# Fitting a minibinder to the VapC9 PIN-like domain

A tyrosine sits near the end of a helix on our target, the VapC9 PIN-like domain-containing protein from Thermoproteota, offering a ring for packing and a hydroxyl for hydrogen bonding. The surrounding site includes a short loop and another helix bearing leucines, arginines and a histidine.

Target sequence: MGCSTRLRRVIFDTSMLMLLYDGVDVFGQVEELLDAKPECIVPRPVVDELQRLASSGQSLRQRRAARLALHAIELRGCKIVETTDVSADDAILELALSDPVAIVATADGELRRRLREKGLPNIYYRRSRHGLMLEG

Starting binder: NLKKLRKKFRKLKKKLGLKKAFKKFKKLFKKSKSIAIFVAFFDLIEDEGLEDEYFEAVKDAYNADDDDQ

Structure prediction before any mutation:
């Protein structure tokens, strides 16, 4: 009986999923960074935000990016998780603080700062590399 | 590379039309199960205003076993 490999979970925020439309293969890059296919977690408030952007976003680009993100969530089989916080950022922190094997993937500098303040690992977007990086 | 794949699909649509481009995309997508391939093709579906039936076919292809026709 050997040690089992722990399944990693990645919590995606809106900003990370919106990068798909910009040509960033966020799911593939996450797999590459983690050398594994993690469970994909999306908090309900993030789905709600994407739905609002898809229907009411101010630009065609924003609406399409949100629609693509929603389709990608479905195709990837991401688990949509209910949270007590209704704000997307607070919901992500709620899940990250309660789950020791979860990593937050975000392209939002403010959310990344909050994660760093809490000592939580994160996957972030580096524009100069057009790609994702792991921190923590 | 998503940018290169996007460009290839746009060239394919321009040369063969959306229906034939979609058929080639679907074959690649079903074989690879790569969400990146769907992402690269997405704009072509959105540009034409074709939505539910194309996206249902995409979902069916992704969920199908590899022994499907």
């Amino acid at each position: 009986m050997g040690c089992s490999t722990r399944l990693r979970r990645v919590i995606f925020d809106t900003s990370m999923l919106m990068l798909l439309y910009d040509g960033v293969d966020v799911f593939g890059q996450v797999e590459e960074l983690l050398d594994a296919k993690p469970e994909c977690i999306v908090p309900r408030p993030v789905v709600d935000e994407l739905q609002r952007l898809a229907s009411s976003g101010q630009s065609l680009r924003q609406r399409r990016a949100a629609r693509l993100a929603l389709h990608a969530i479905e195709l990837r089989g991401c688990k949509i998780v209910e949270t007590t916080d209704v704000s997307a950022d607070d919901a992500i922190l709620e899940l990250a603080l309660s789950d020791p094997v979860a990593i937050v993937a975000t392209a939002d500098g403010e959310l990344r700062r909050r994660l760093r303040e809490k000592g939580l690992p994160n996957i972030y977007y580096r524009r100069s590399r057009h790609g994702l990086m792991l921190e923590g | 590379n998503l940018k290169k794949l996007r460009k290839k699909f746009r060239k394919l649509k321009k040369k063969l039309g959306l229906k034939k481009a979609f058929k080639k995309f679907k074959k690649l997508f079903k074989k690879s199960k790569s969400i990146a391939i769907f992402v690269a093709f997405f704009d072509l579906i959105e540009d034409e205003g074709l939505e539910d039936e194309y996206f249902e076919a995409v979902k069916d292809a992704y969920n199908a076993d590899d022994d499907d026709q």

Each design edits the parent, meaning the best binder so far, and replaces it only by ranking better. All structures and binding effects here are predicted by computer; none comes from an experiment.

## Around the target's Leu75 and His71

Q: What does I35Y do in the binder's third helix?

A: It scores below the parent. Isoleucine rests against target Phe27, Leu75 and Arg76, whereas tyrosine keeps only Phe27. Neighboring binder residues also lose contacts, suggesting that the ring is too bulky here.

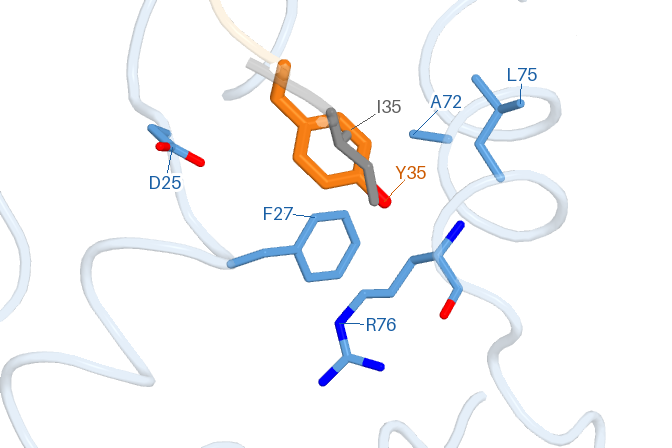
I35Y, with the old side chain in gray, the new one in orange, and target residues including Phe27, Leu75 and Arg76 in blue. In every panel, a dashed line is a polar contact in that particular model; the text counts only contacts that most of the models share.

Q: How does F55Y fare in the fourth helix?

A: It ranks worse. The tyrosine still lies against target His71 and adds a hydrogen bond to it, so the contacts leave the decline unexplained.

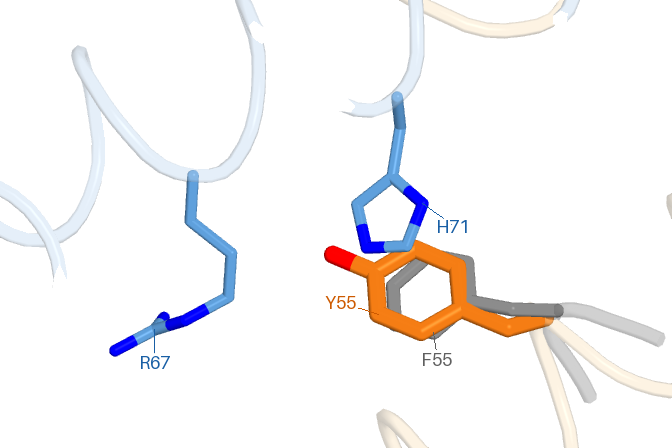
F55Y beside target Arg67 and His71.

Q: What about F38K in the third helix?

A: This edit is predicted to weaken binding. Phenylalanine covers target Leu68, His71 and Leu75, while lysine finds no lasting partner and the binder shifts. A charged, flexible chain probably suits this leucine-rich surface poorly.

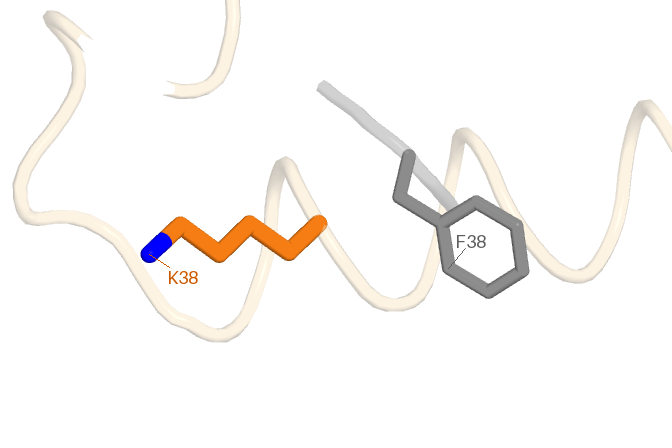
F38K, with the old binder overlaid on the new pose and no target residue near enough to draw.

Q: What happens with F29Y in the second helix?

A: The design scores below the parent. The ring's packing against target Leu75 dwindles to a graze, and binder Ile35 loses that leucine too. The added hydroxyl may be awkward beside a nonpolar side chain.

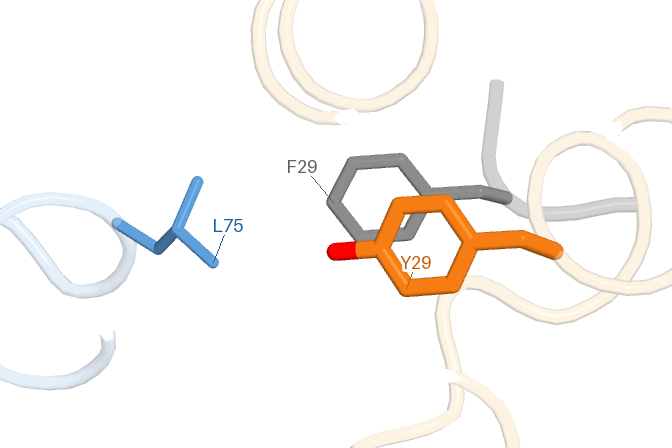
F29Y near target Leu75.

## The rim of the interface

Q: What is the effect of L2N in the first helix?

A: It is predicted to be deleterious. Leucine lies along the target's loop at Gly23, Val24 and Asp25, but asparagine only brushes Gly23. The loop seems to prefer a nonpolar neighbor.

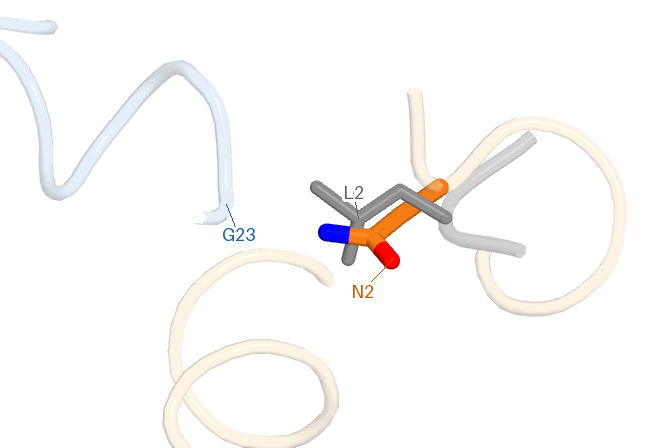
L2N near target Gly23, with the old binder overlaid on the new pose.

Q: And E51M in the fourth helix?

A: It ranks worse. Glutamate only skims target Arg67, and methionine makes no stable contact. The binder shifts, and its Arg6 loses a hydrogen bond to the backbone of target Tyr21. The negative charge may help orient the binder near the arginine.

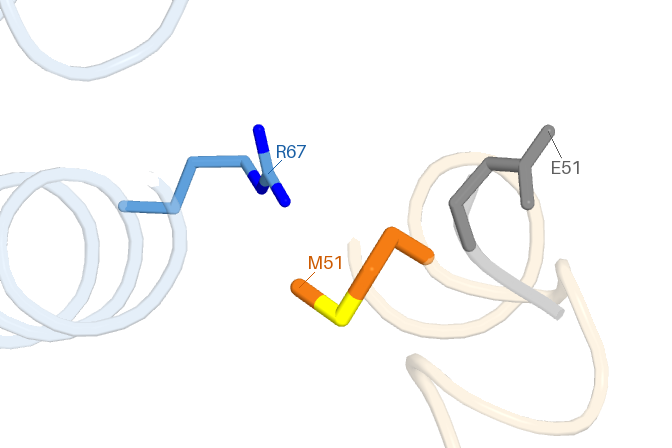
E51M near target Arg67.

## The middle of the third helix

Q: What follows from D43Q?

A: It scores far below the parent. Aspartate packs against target Tyr21 and hydrogen-bonds to it; with glutamine, the binder cannot be placed reliably. Aspartate's short reach, its charge or both may matter.

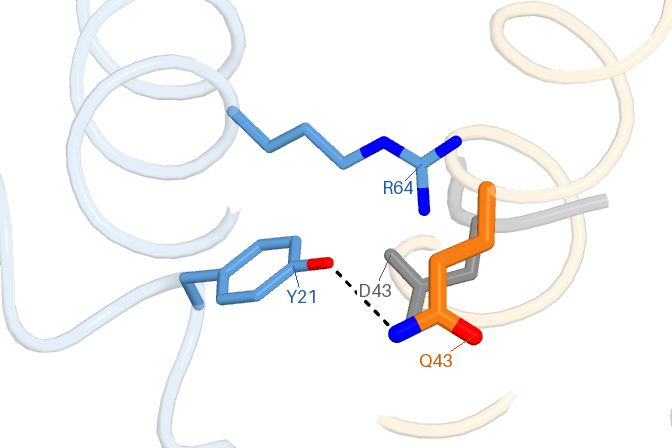
D43Q with target Tyr21 and Arg64.

Q: How does F42L compare?

A: The design is much less likely to bind, by the model. Phenylalanine spans target Tyr21, Arg64, Arg67, Leu68 and His71. Leucine yields no trustworthy complex, perhaps because it is too small to bridge them.

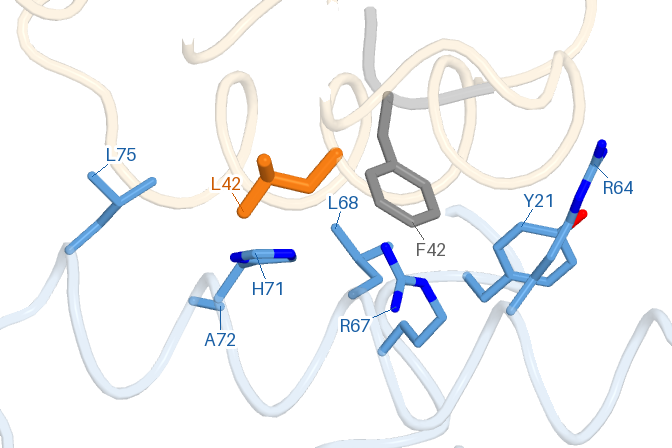
F42L overlaid on the parent's pose, amid target residues including Tyr21, Arg64, Arg67, Leu68 and His71.

Q: What does F38H do?

A: It ranks far worse. The binder's position becomes uncertain once histidine replaces the ring covering target Leu68, His71 and Leu75. Together with F38K, this suggests that the position needs a hydrophobic side chain, and that aromaticity alone is insufficient.

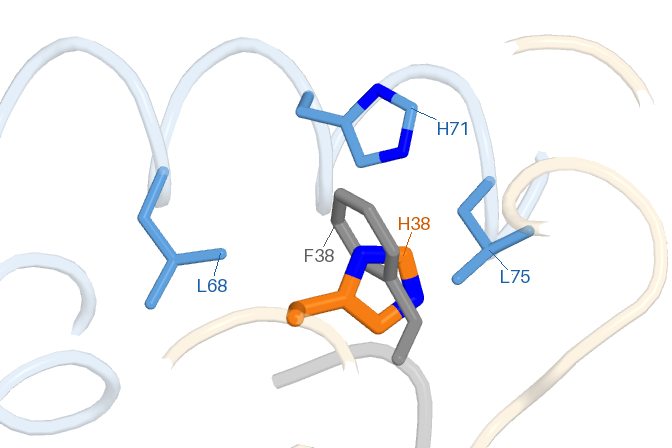
F38H with target Leu68, His71 and Leu75.

## Along the target's loop and Phe27

Q: What do L2K and R6V do together?

A: They are predicted to weaken binding. Lysine gives up leucine's hold on the target's loop, just grazing Gly23, and valine loses arginine's hydrogen bond to the backbone of target Tyr21. Either loss could be responsible.

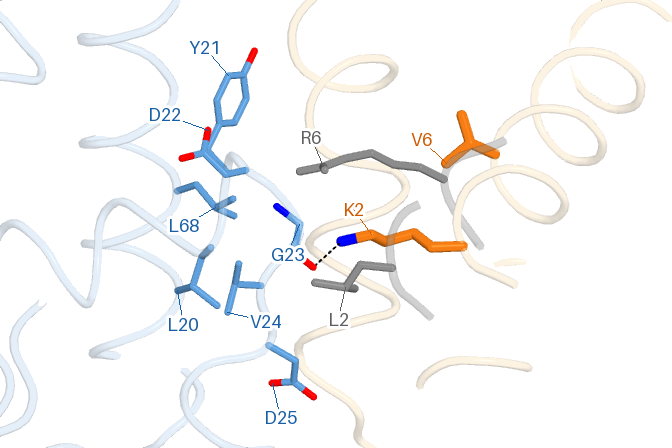
L2K and R6V beside the target stretch from Leu20 to Asp25.

Q: How does I35E fare?

A: It scores far below the parent. No dependable arrangement replaces isoleucine's packing against target Phe27, Leu75 and Arg76. Burying a charge there is probably costly, even with an arginine close by.

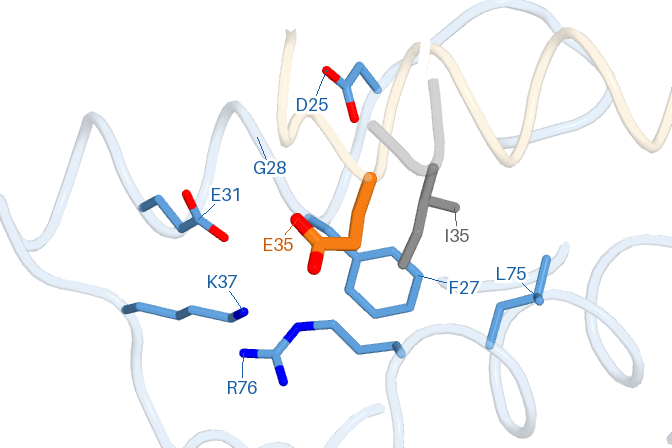
I35E overlaid on the parent's pose, near target residues including Phe27, Leu75 and Arg76.

Q: What about I35N with A36G?

A: The pair is predicted to be strongly deleterious. It removes the same isoleucine and an alanine that brushes target Asp25, leaving the docking uncertain. Asparagine may be too polar and glycine may loosen the helix, but their effects cannot be separated.

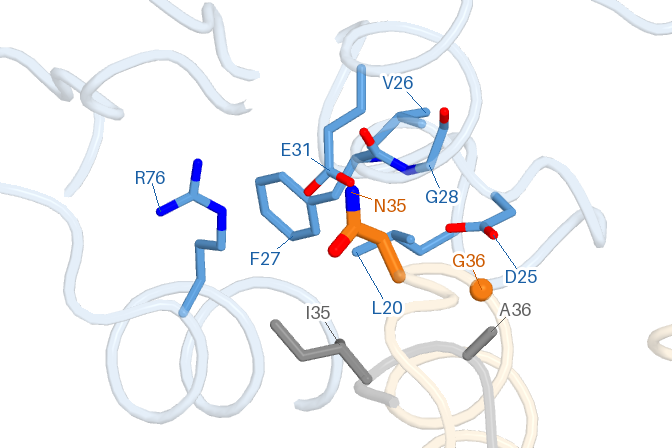
I35N and A36G overlaid on the parent's pose, near target residues including Asp25, Phe27 and Arg76.

## Behind the contact surface

Q: What comes of L28I and I37V, in the second and third helices?

A: The design ranks better and becomes the parent, carrying both edits forward. Neither position touches the target consistently before or after, so the contacts do not explain the gain. Altered packing within the binder is one possibility.

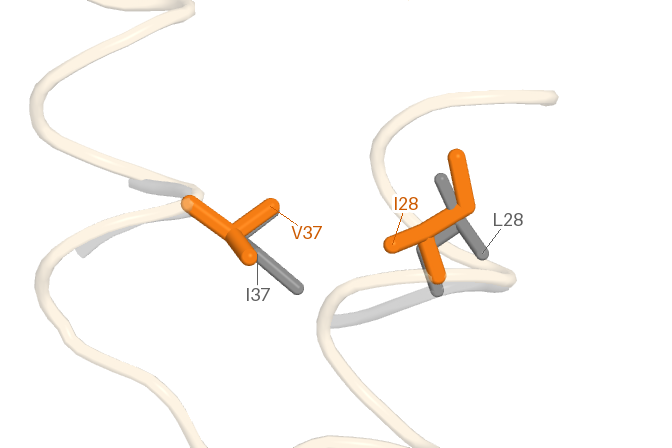
L28I and I37V, with no target residue near enough to draw.

## The polar contacts

Q: What does E46A do in the third helix?

A: It scores below the new parent. Alanine preserves the packing and backbone hydrogen bond with target Arg64 but loses the salt bridge to Arg67. That charge pair probably helps, although contacts also change elsewhere, including losses in the binder's first helix.

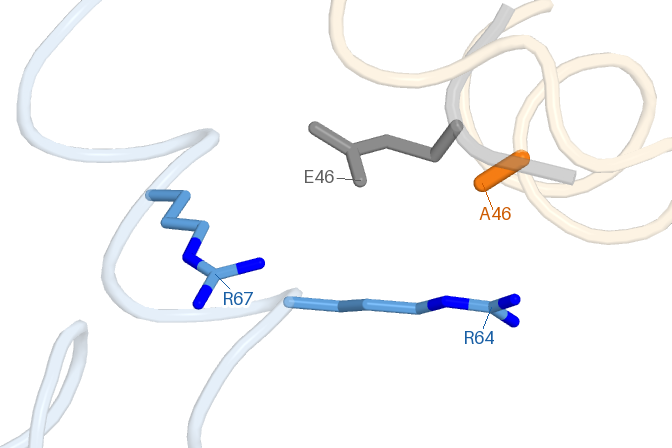
E46A with target Arg64 and Arg67.

Q: How do L2K and D47N fare together?

A: They are predicted to weaken binding greatly. One removes the leucine on the target's loop, the other neutralizes the aspartate paired with target Arg64, and no reliable complex emerges. The lost salt bridge is a plausible contributor, but D47N is not tested alone.

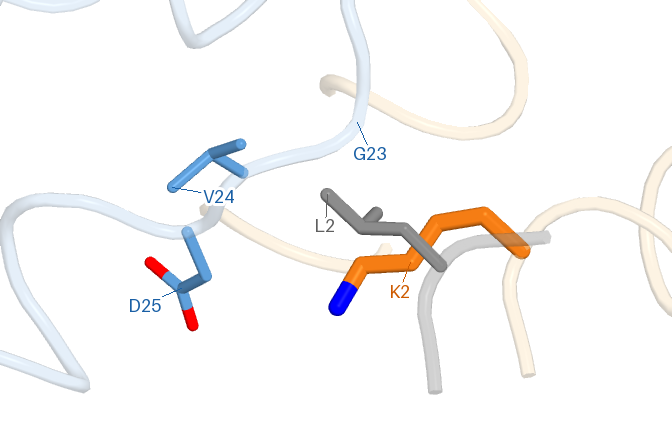
L2K beside target Gly23, Val24 and Asp25.

Q: And D43Y combined with F55Y?

A: This design ranks far worse. Binder Tyr43 hydrogen-bonds to the backbone of target Leu20 and Tyr21, but lacks the salt bridge to target Arg64 that aspartate makes in this parent. Binder Tyr55 keeps its packing and adds hydrogen bonds to target His71 and Glu74, while binder Arg6 loses its bond to target Tyr21. The new bonds apparently cannot offset the costs, to which either edit may contribute.

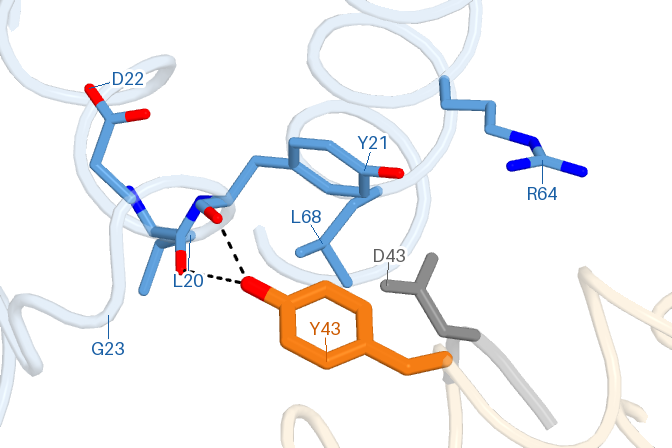
D43Y among target residues including Leu20, Tyr21 and Arg64.

## Around the target's Leu20 and Leu68

Q: What is the effect of V39A in the third helix?

A: It is predicted to be beneficial and is kept. Valine touches target Leu20 and Leu68, and alanine only Leu68. However, binder Ile35 gains target Ala72 and binder Phe42 gains target His71, so the smaller side chain may let the helix settle more comfortably.

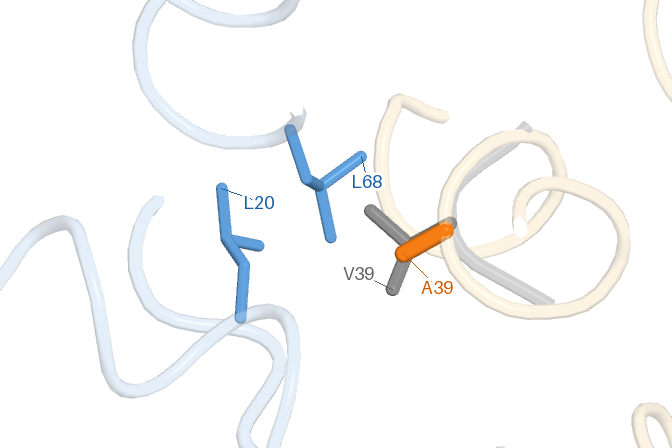
V39A with target Leu20 and Leu68.

Q: How does F42L behave in this parent?

A: It scores far below it. Without the ring spanning target Tyr21, Arg64, Arg67, Leu68 and His71, the binder again has no convincing placement. The same result in two backgrounds suggests that phenylalanine's broad, flat shape matters.

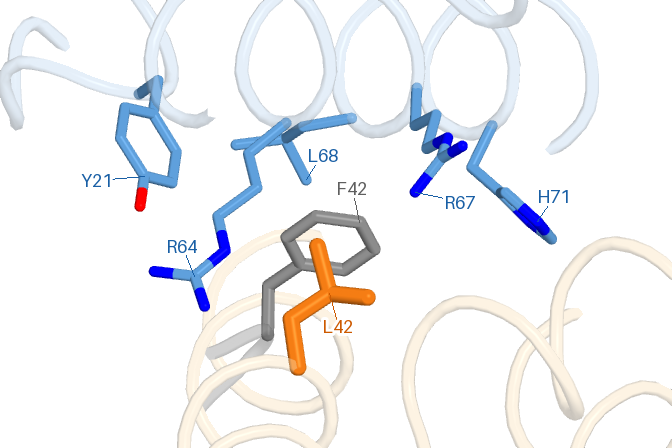
F42L with target Tyr21, Arg64, Arg67, Leu68 and His71.

Q: What happens with A36L in the same helix?

A: It is predicted to strengthen binding and is kept. Alanine reaches only target Asp25, while leucine also covers Leu20, Gly23 and Val24. Binder Ile35 trades target Ala72 for Leu20. The larger side chain probably fills spare room beside the loop.

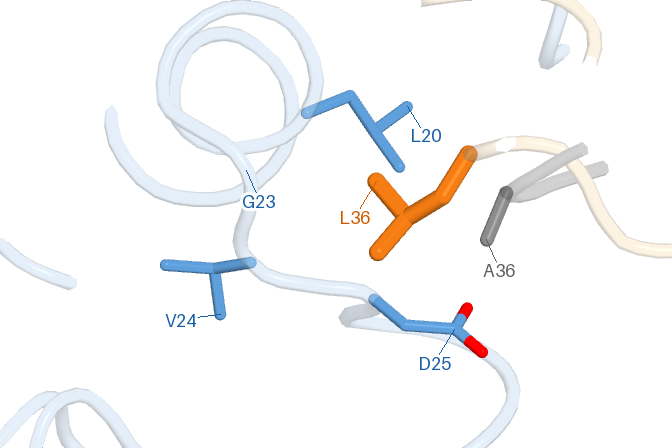
A36L with target Leu20, Gly23, Val24 and Asp25.

## The whole interface

The best design combines L28I, A36L, I37V and V39A. It ranks far better than the start, and its interface is predicted with confidence.

Final binder: NLKKLRKKFRKLKKKLGLKKAFKKFKKIFKKSKSILVFAAFFDLIEDEGLEDEYFEAVKDAYNADDDDQ

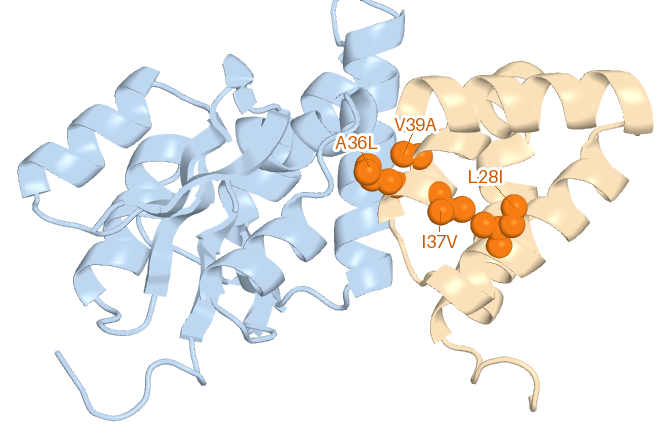
The final complex, with the target in pale blue, the binder in pale orange and side chains that differ from the start as orange spheres.

The predictions favor a hydrophobic face on the binder's third helix. Ile35 meets target Phe27 and Leu75, while binder Phe38 and Phe42 cover target Leu68 and His71. Size preferences are local: leucine beats alanine at binder position 36, yet alanine beats valine at 39. Further out, binder Leu2, Phe29 and Phe55 are preferred to the more polar replacements tried.

Beside that face, the predictions favor acidic side chains: binder Asp43 against target Tyr21 and Arg64, binder Glu46 against target Arg67, and probably binder Asp47 against target Arg64. Binder Glu51 is also preferred to methionine. They argue against neutralizing these acids, putting polar or charged groups at positions 35 and 38, shrinking Phe42 to leucine, or adding a hydroxyl merely to gain a hydrogen bond.